Biochemist: The target is inhibitor of vertebrate lysozyme, from Acetobacteraceae: MNITRLIPALLACAAFQAASAATPPTTADLANMQGFRQAYQAMVTLPSWVMTAHATSVPVSDLSIEGKSYLLGHMCRQHDCAAEQLEVVFAKDHSAAWGLLSIKRNGPLKQDFLGEPDAEMQKILLKAYQDNNPAD

The starting minibinder is: PIERYFPYNDEFMLIVSFDPEYGEGYVVFAHMIGKKVPDFETLPITKDSSIEDILRRFREWVERQEQ

Backbone model:
Amino acid sequence: MNITRLIPALLACAAFQAASAATPPTTADLANMQGFRQAYQAMVTLPSWVMTAHATSVPVSDLSIEGKSYLLGHMCRQHDCAAEQLEVVFAKDHSAAWGLLSIKRNGPLKQDFLGEPDAEMQKILLKAYQDNNPAD
Amino acid sequence: PIERYFPYNDEFMLIVSFDPEYGEGYVVFAHMIGKKVPDFETLPITKDSSIEDILRRFREWVERQEQ
């Protein structure tokens, strides 16, 4: 009958431990996360799944370029991942995001760079697409 | 899959994205500033969703943006 006297302090300690061991956020979750959302929204437009990050996505991974830190992610249209995909790179300092939208629907592959990536970033995004689509 | 765009005045848009094969999709309540959409809300829908309820929710959302 005295089960309601659990100590609140134990929950706070558990929260710290969970944060240190957490799996990286998915790409879609990161795109909506404080700090990253503004950079993502500055990069994207249509279609709606890209604009809203309403997608099947994978956890982001760390990417280092000349000593600066980035996060690399991948998303695709739900139920239609082969046809519409987005590779995205986020600067960890929240300054920008860059993307490669790849659409292969009833025709040849069409690719559009988002966020005006420079030549090095374009190569990184294209390699990420190839790594996710080895048969292409 | 289908995607349709329904402008509402100069600043707002209702977007419908639906996959007939799976009988589901979503709508997006969008606030357009130029070519950007800084504010939006999504609402899941199915083939049984009420168009009247969606439009009512959209109108209410727009009113909150204008405050």

Structural biologist: All structures and outcomes here are predicted, not measured, and real binding may differ.

Biochemist: The first trial is Y26W/T42S. What happens?

Structural biologist: Binder Y26, on the third strand, packs against target S48 and H54 and hydrogen-bonds to S48 and the W49 backbone; T42, on the fourth, grazes target T52. Predicted binding is improved, so this becomes the parent. W26 trades the backbone bond for packing on W49, and binder S17 gains a hydrogen bond to target R77. The broader ring may fill the site better, though S42 could also contribute.

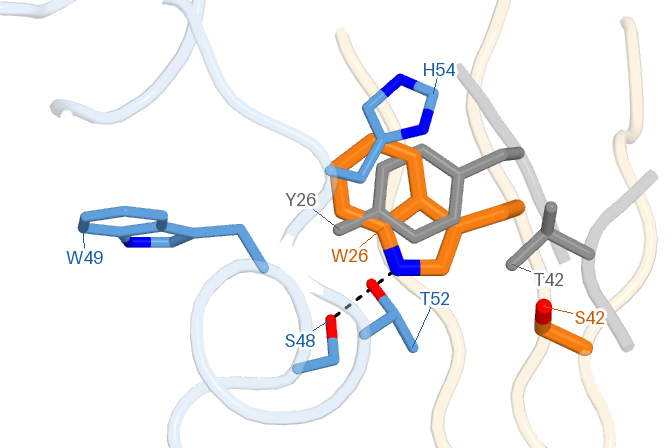
Y26W/T42S beside target S48, W49, T52 and H54, with old side chains gray, new ones orange and target residues blue. Each close-up shows one of several predicted models, with close polar atoms joined by dashes; only those that persist from model to model count as bonds in the text.

Biochemist: What about M32F/V37S?

Structural biologist: Both are loop positions: M32 brushes target T45 and L46, while V37 rests on target T45 and M51. The variant is much less likely to bind, by the model, and has no reliable pose. Serine may be too small and polar to cover M51, or phenylalanine too bulky.

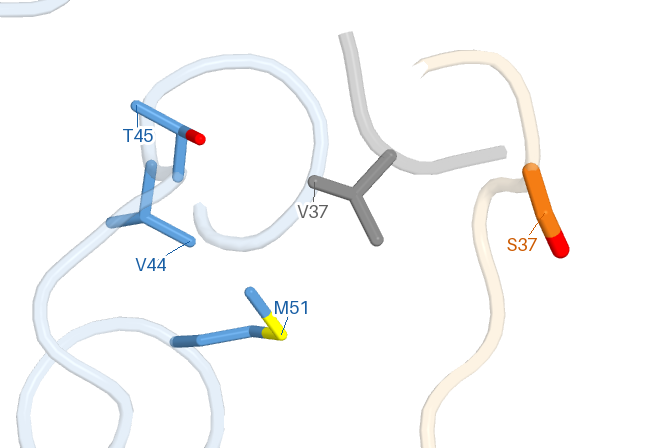
V37S, superimposed on the parent's pose, near target V44, T45 and M51.

Biochemist: And E3A/S17Y?

Structural biologist: E3, on the first strand, hydrogen-bonds to the side chain and backbone of target S48; S17, on the second, bonds to target R77. Predicted binding is sharply reduced, and the binder cannot be placed with confidence. Alanine's methyl cannot form hydrogen bonds, and tyrosine may crowd R77.

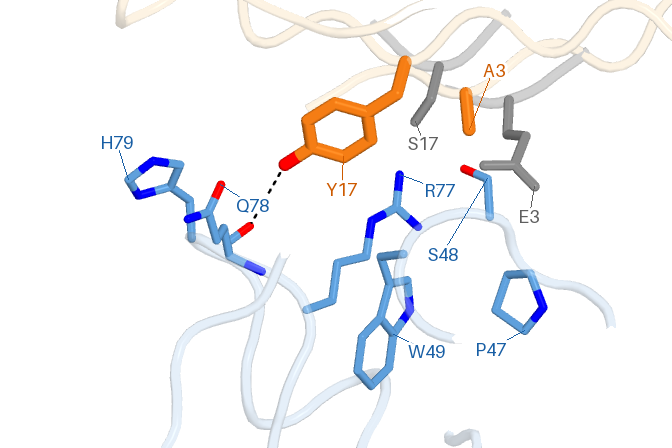
E3A/S17Y near target S48, W49 and R77.

Biochemist: How does P1A/F40L fare?

Structural biologist: The terminal P1 leans on target R77, and F40, on the fourth strand, spans target Q41, M51 and T52. This scores far below the parent. A1 hardly reaches R77, L40 keeps only M51, and S17 loses its bond to R77. Both rings probably supply surface that their smaller replacements lack.

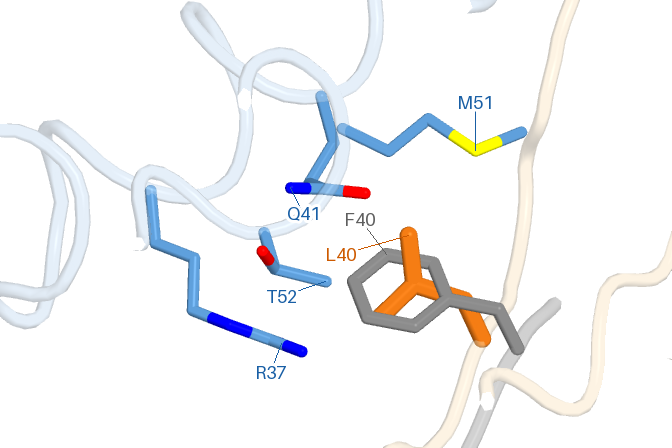
F40L near target R37, Q41, M51 and T52.

Biochemist: What does V28N/V37L do?

Structural biologist: V28, on the third strand, lightly touches target S48, M51 and T52; V37 covers target T45 and M51. The pair is predicted to be harmful. N28 makes only glancing contacts, L37 shifts to target Q41 and A42, and the binder's hydrogen bonds from S17 and W26 disappear. Leucine may not fit valine's niche, nudging the binder out of place.

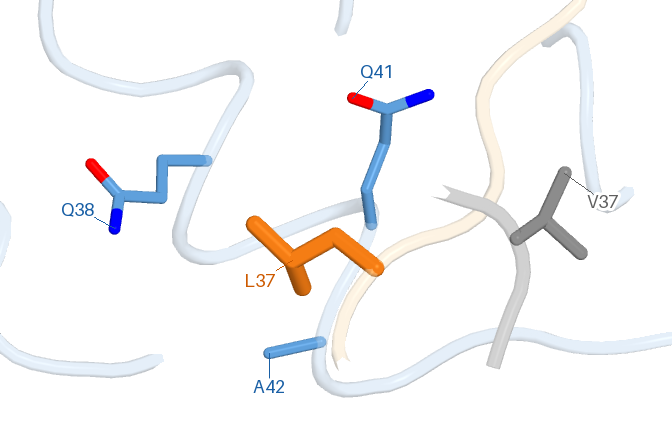
V37L near target Q38, Q41 and A42, with the parent superimposed on the new pose.

Biochemist: And Y5R/S42T?

Structural biologist: Y5, on the first strand, lies against target L46, and S42 skims target T52. Predicted binding is reduced. R5 still meets L46 and T42 packs on T52, so the contacts don't explain it. Possibly a charge is unwelcome beside leucine.

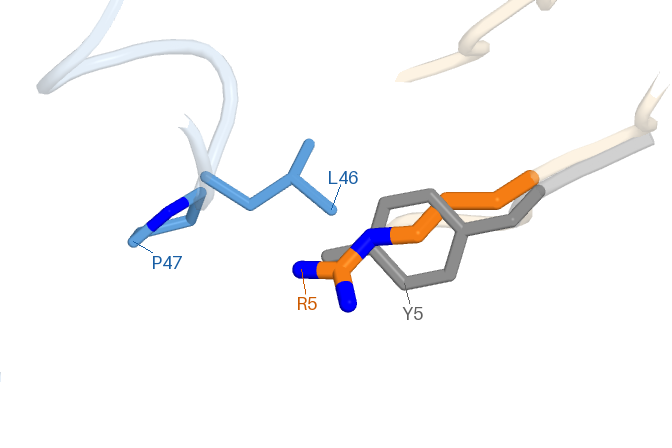
Y5R near target L46 and P47.

Biochemist: What comes of Y5I/S17D?

Structural biologist: Y5 has that L46 contact, and S17 its hydrogen bond to target R77. The mutations are predicted to stabilize the complex and are carried forward. I5 keeps L46, while D17 forms a salt bridge with R77. Binder I15 now meets target S48, and the K35 backbone bonds to target T45, although W26 lets go of S48 and W49. Charge pairing is a plausible gain, as is matching isoleucine with leucine.

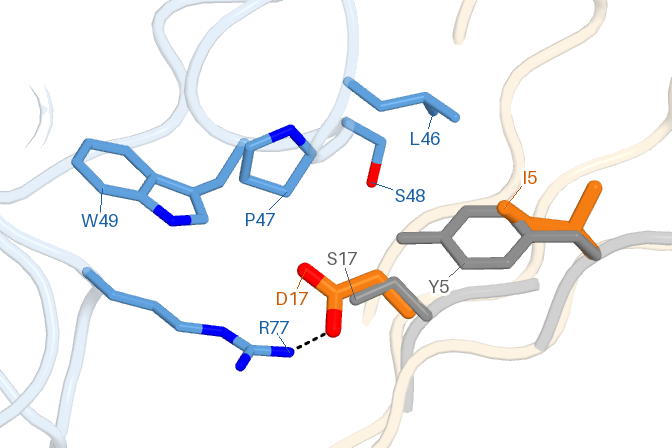
Y5I/S17D near target L46, S48 and R77.

Biochemist: What about D17Y/D19G/K35R?

Structural biologist: D17 holds the salt bridge, D19 on the same strand grazes target H79, and loop residue K35 bonds through its backbone to target T45. Predicted binding is greatly reduced. Y17 scarcely touches R77, G19 has no lasting contact, and P1 leaves target R77 and D80. R35 keeps the backbone bond and adds a salt bridge to target D112, apparently too little compensation. Glycine may also loosen the strand.

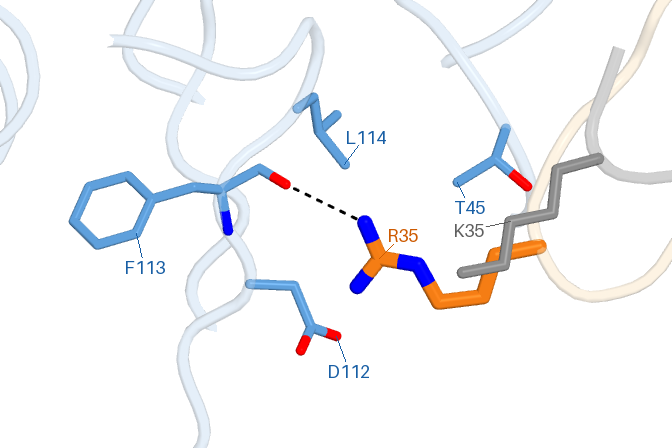
K35R near target T45, D112, F113 and L114.

Biochemist: And I2D/V37Y/S42D?

Structural biologist: I2, on the first strand, brushes target R77, V37 sits on target T45 and M51, and S42 is at the edge of target T52 and H54. Together they are predicted to be very harmful. D42 hydrogen-bonds to H54, but D2 makes no salt bridge, P1 loses its packing, and Y37 moves to target A42. Like leucine, tyrosine seems too large for valine's place.

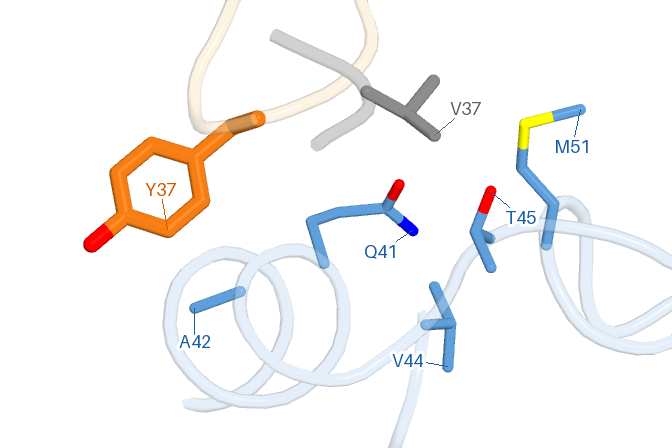
V37Y near target A42, T45 and M51.

Biochemist: What happens with I5E/D17N?

Structural biologist: I5 packs against target L46, and D17 pairs with target R77. The model makes binding far less likely. E5 still touches L46, but N17 loses the salt bridge. Asparagine is about aspartate's size, which suggests the charge matters, though placing glutamate against leucine could also be costly.

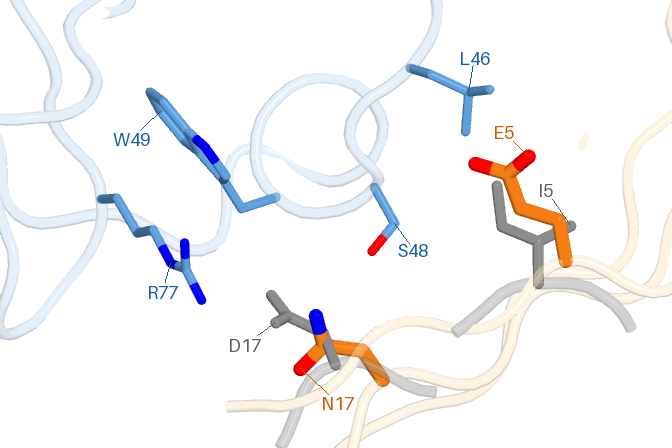
I5E/D17N near target L46, S48 and R77.

Biochemist: How about M13F/M32V/L43K?

Structural biologist: M13 and L43, on the second and fourth strands, have no persistent target contact; M32 packs on target L46. This scores above the parent and replaces it. F13 and K43 make no lasting contact either, and V32 only grazes target T45. However, binder A30 now packs on target M51, and D19 on target H79. The benefit may be indirect, through how the binder folds or sits.

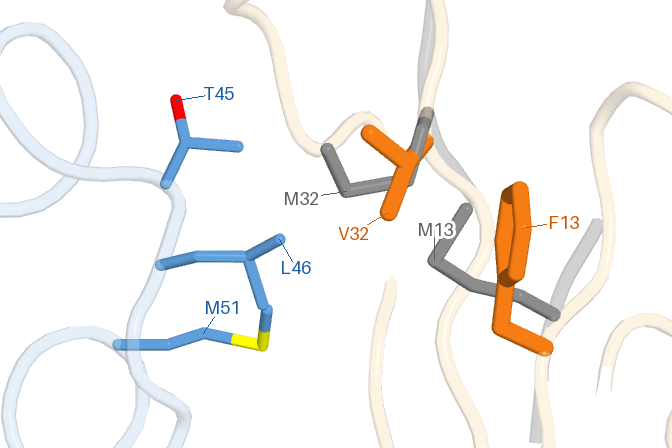
M13F/M32V with target T45, L46 and M51.

Biochemist: And A30T/V32E?

Structural biologist: A30, on the third strand, nestles against target M51, with V32 just reaching target T45. The pair is predicted to destabilize the complex considerably. T30 barely meets M51, E32 has no stable contact, and binder V37 loses T45 and M51. Extra bulk at 30 or charge at 32 may displace this loop.

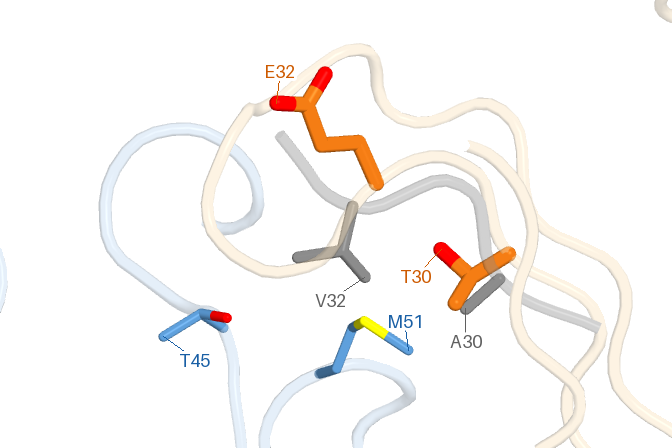
A30T/V32E near target T45 and M51.

Biochemist: What does W26Y/P38L/S42D give?

Structural biologist: In this parent, W26 packs on target H54, S42 hydrogen-bonds to it, and loop residue P38 has no consistent contact. The variant scores below the parent. Y26 restores hydrogen bonds to target S48 and the W49 backbone, L38 finds no partner, and D42 swaps the H54 bond for packing on target T52. Added hydrogen bonds need not help; losing serine's bond or proline's stiffness might outweigh them.

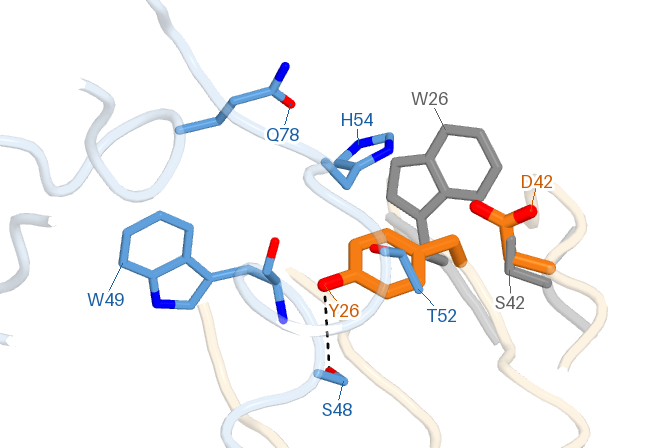
W26Y/S42D near target S48, W49, T52 and H54.

Biochemist: And Y22L/S42N?

Structural biologist: Loop residue Y22 lies against target H79, and S42 bonds to target H54. Predicted binding is severely reduced, with no dependable pose to inspect. Leucine may cover histidine less well than tyrosine does, or asparagine may be too large at 42.

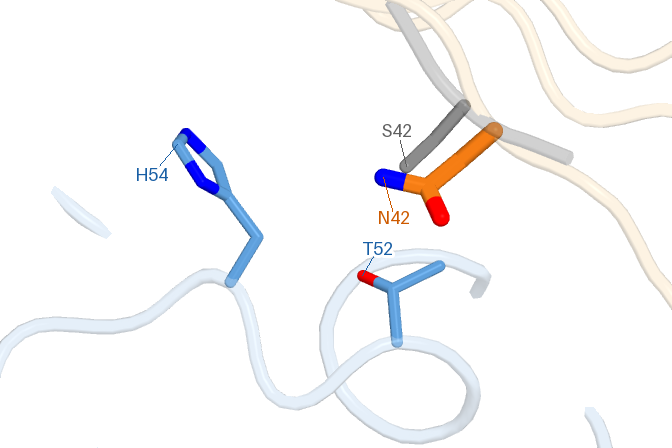
S42N near target T52 and H54.

Biochemist: What about Y22Q/V32T?

Structural biologist: Y22 has its H79 contact, and V32 skims target T45. This scores well below the parent. Q22 still touches H79, but binder D19 and E24 lose that histidine; T32 drifts from T45, and A30 leaves target M51. Tyrosine may organize its neighbors around H79, while position 32 may prefer a compact nonpolar group.

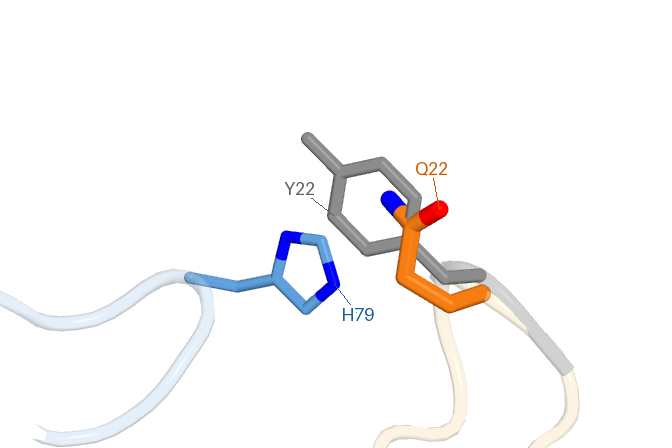
Y22Q beside target H79.

Biochemist: And Y22W/V28T/F40A?

Structural biologist: Y22 meets target H79, V28 target T52, and F40 target Q41, M51 and T52. The combination is predicted to be strongly harmful. W22 keeps H79, T28 shifts to target S48, and A40 hardly reaches phenylalanine's former partners. Binder D39 gains a salt bridge to target R37, but A30 loses M51. Removing the large ring at 40 is a likely cost, consistent with the F40L variant.

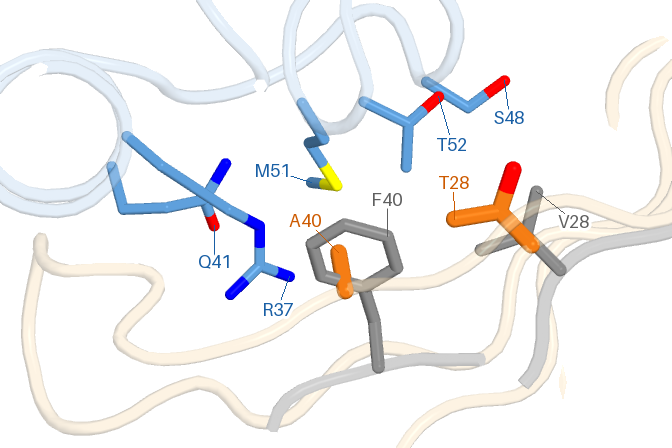
V28T/F40A near target Q41, S48, M51 and T52.

Biochemist: Which design is best overall?

Structural biologist: The one combining Y26W/T42S, Y5I/S17D and M13F/M32V/L43K. Its predicted binding is greatly improved over the start, and its interface is modelled with confidence: PIERIFPYNDEFFLIVDFDPEYGEGWVVFAHVIGKKVPDFESKPITKDSSIEDILRRFREWVERQEQ

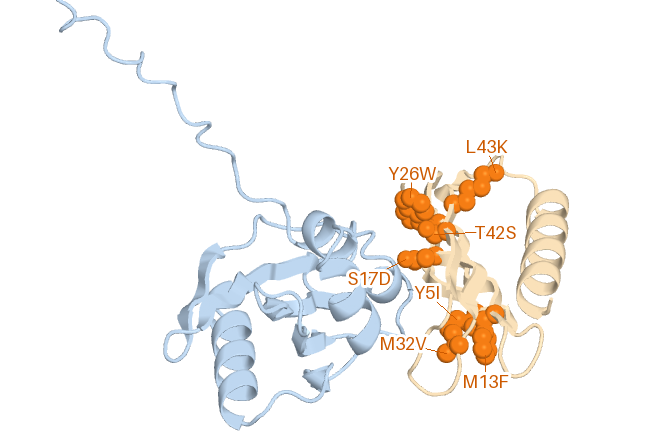
The final complex, with the target pale blue, the binder pale orange and side chains that differ from the start as orange spheres.

Biochemist: What does this target want from a binder?

Structural biologist: Mutations always came in groups, so individual preferences are inferences. The predictions favor nonpolar cover for target T45, L46, M51 and T52: binder I5, V28, a small A30, a compact V37 and a large aromatic F40. At target R77, they favor a short acidic side chain, D17, with P1 packing alongside. Binder E3 supplies hydrogen bonds to target S48, W26 and the small S42 engage target H54, and Y22, D19 and E24 gather around target H79.

They argue against charges at binder positions 5 and 32, polar groups at 28, shrinking F40, enlarging 30 or 42, and replacing Y22, V37 or D17. A new salt bridge at the margin does not appear to repay the loss of these central contacts.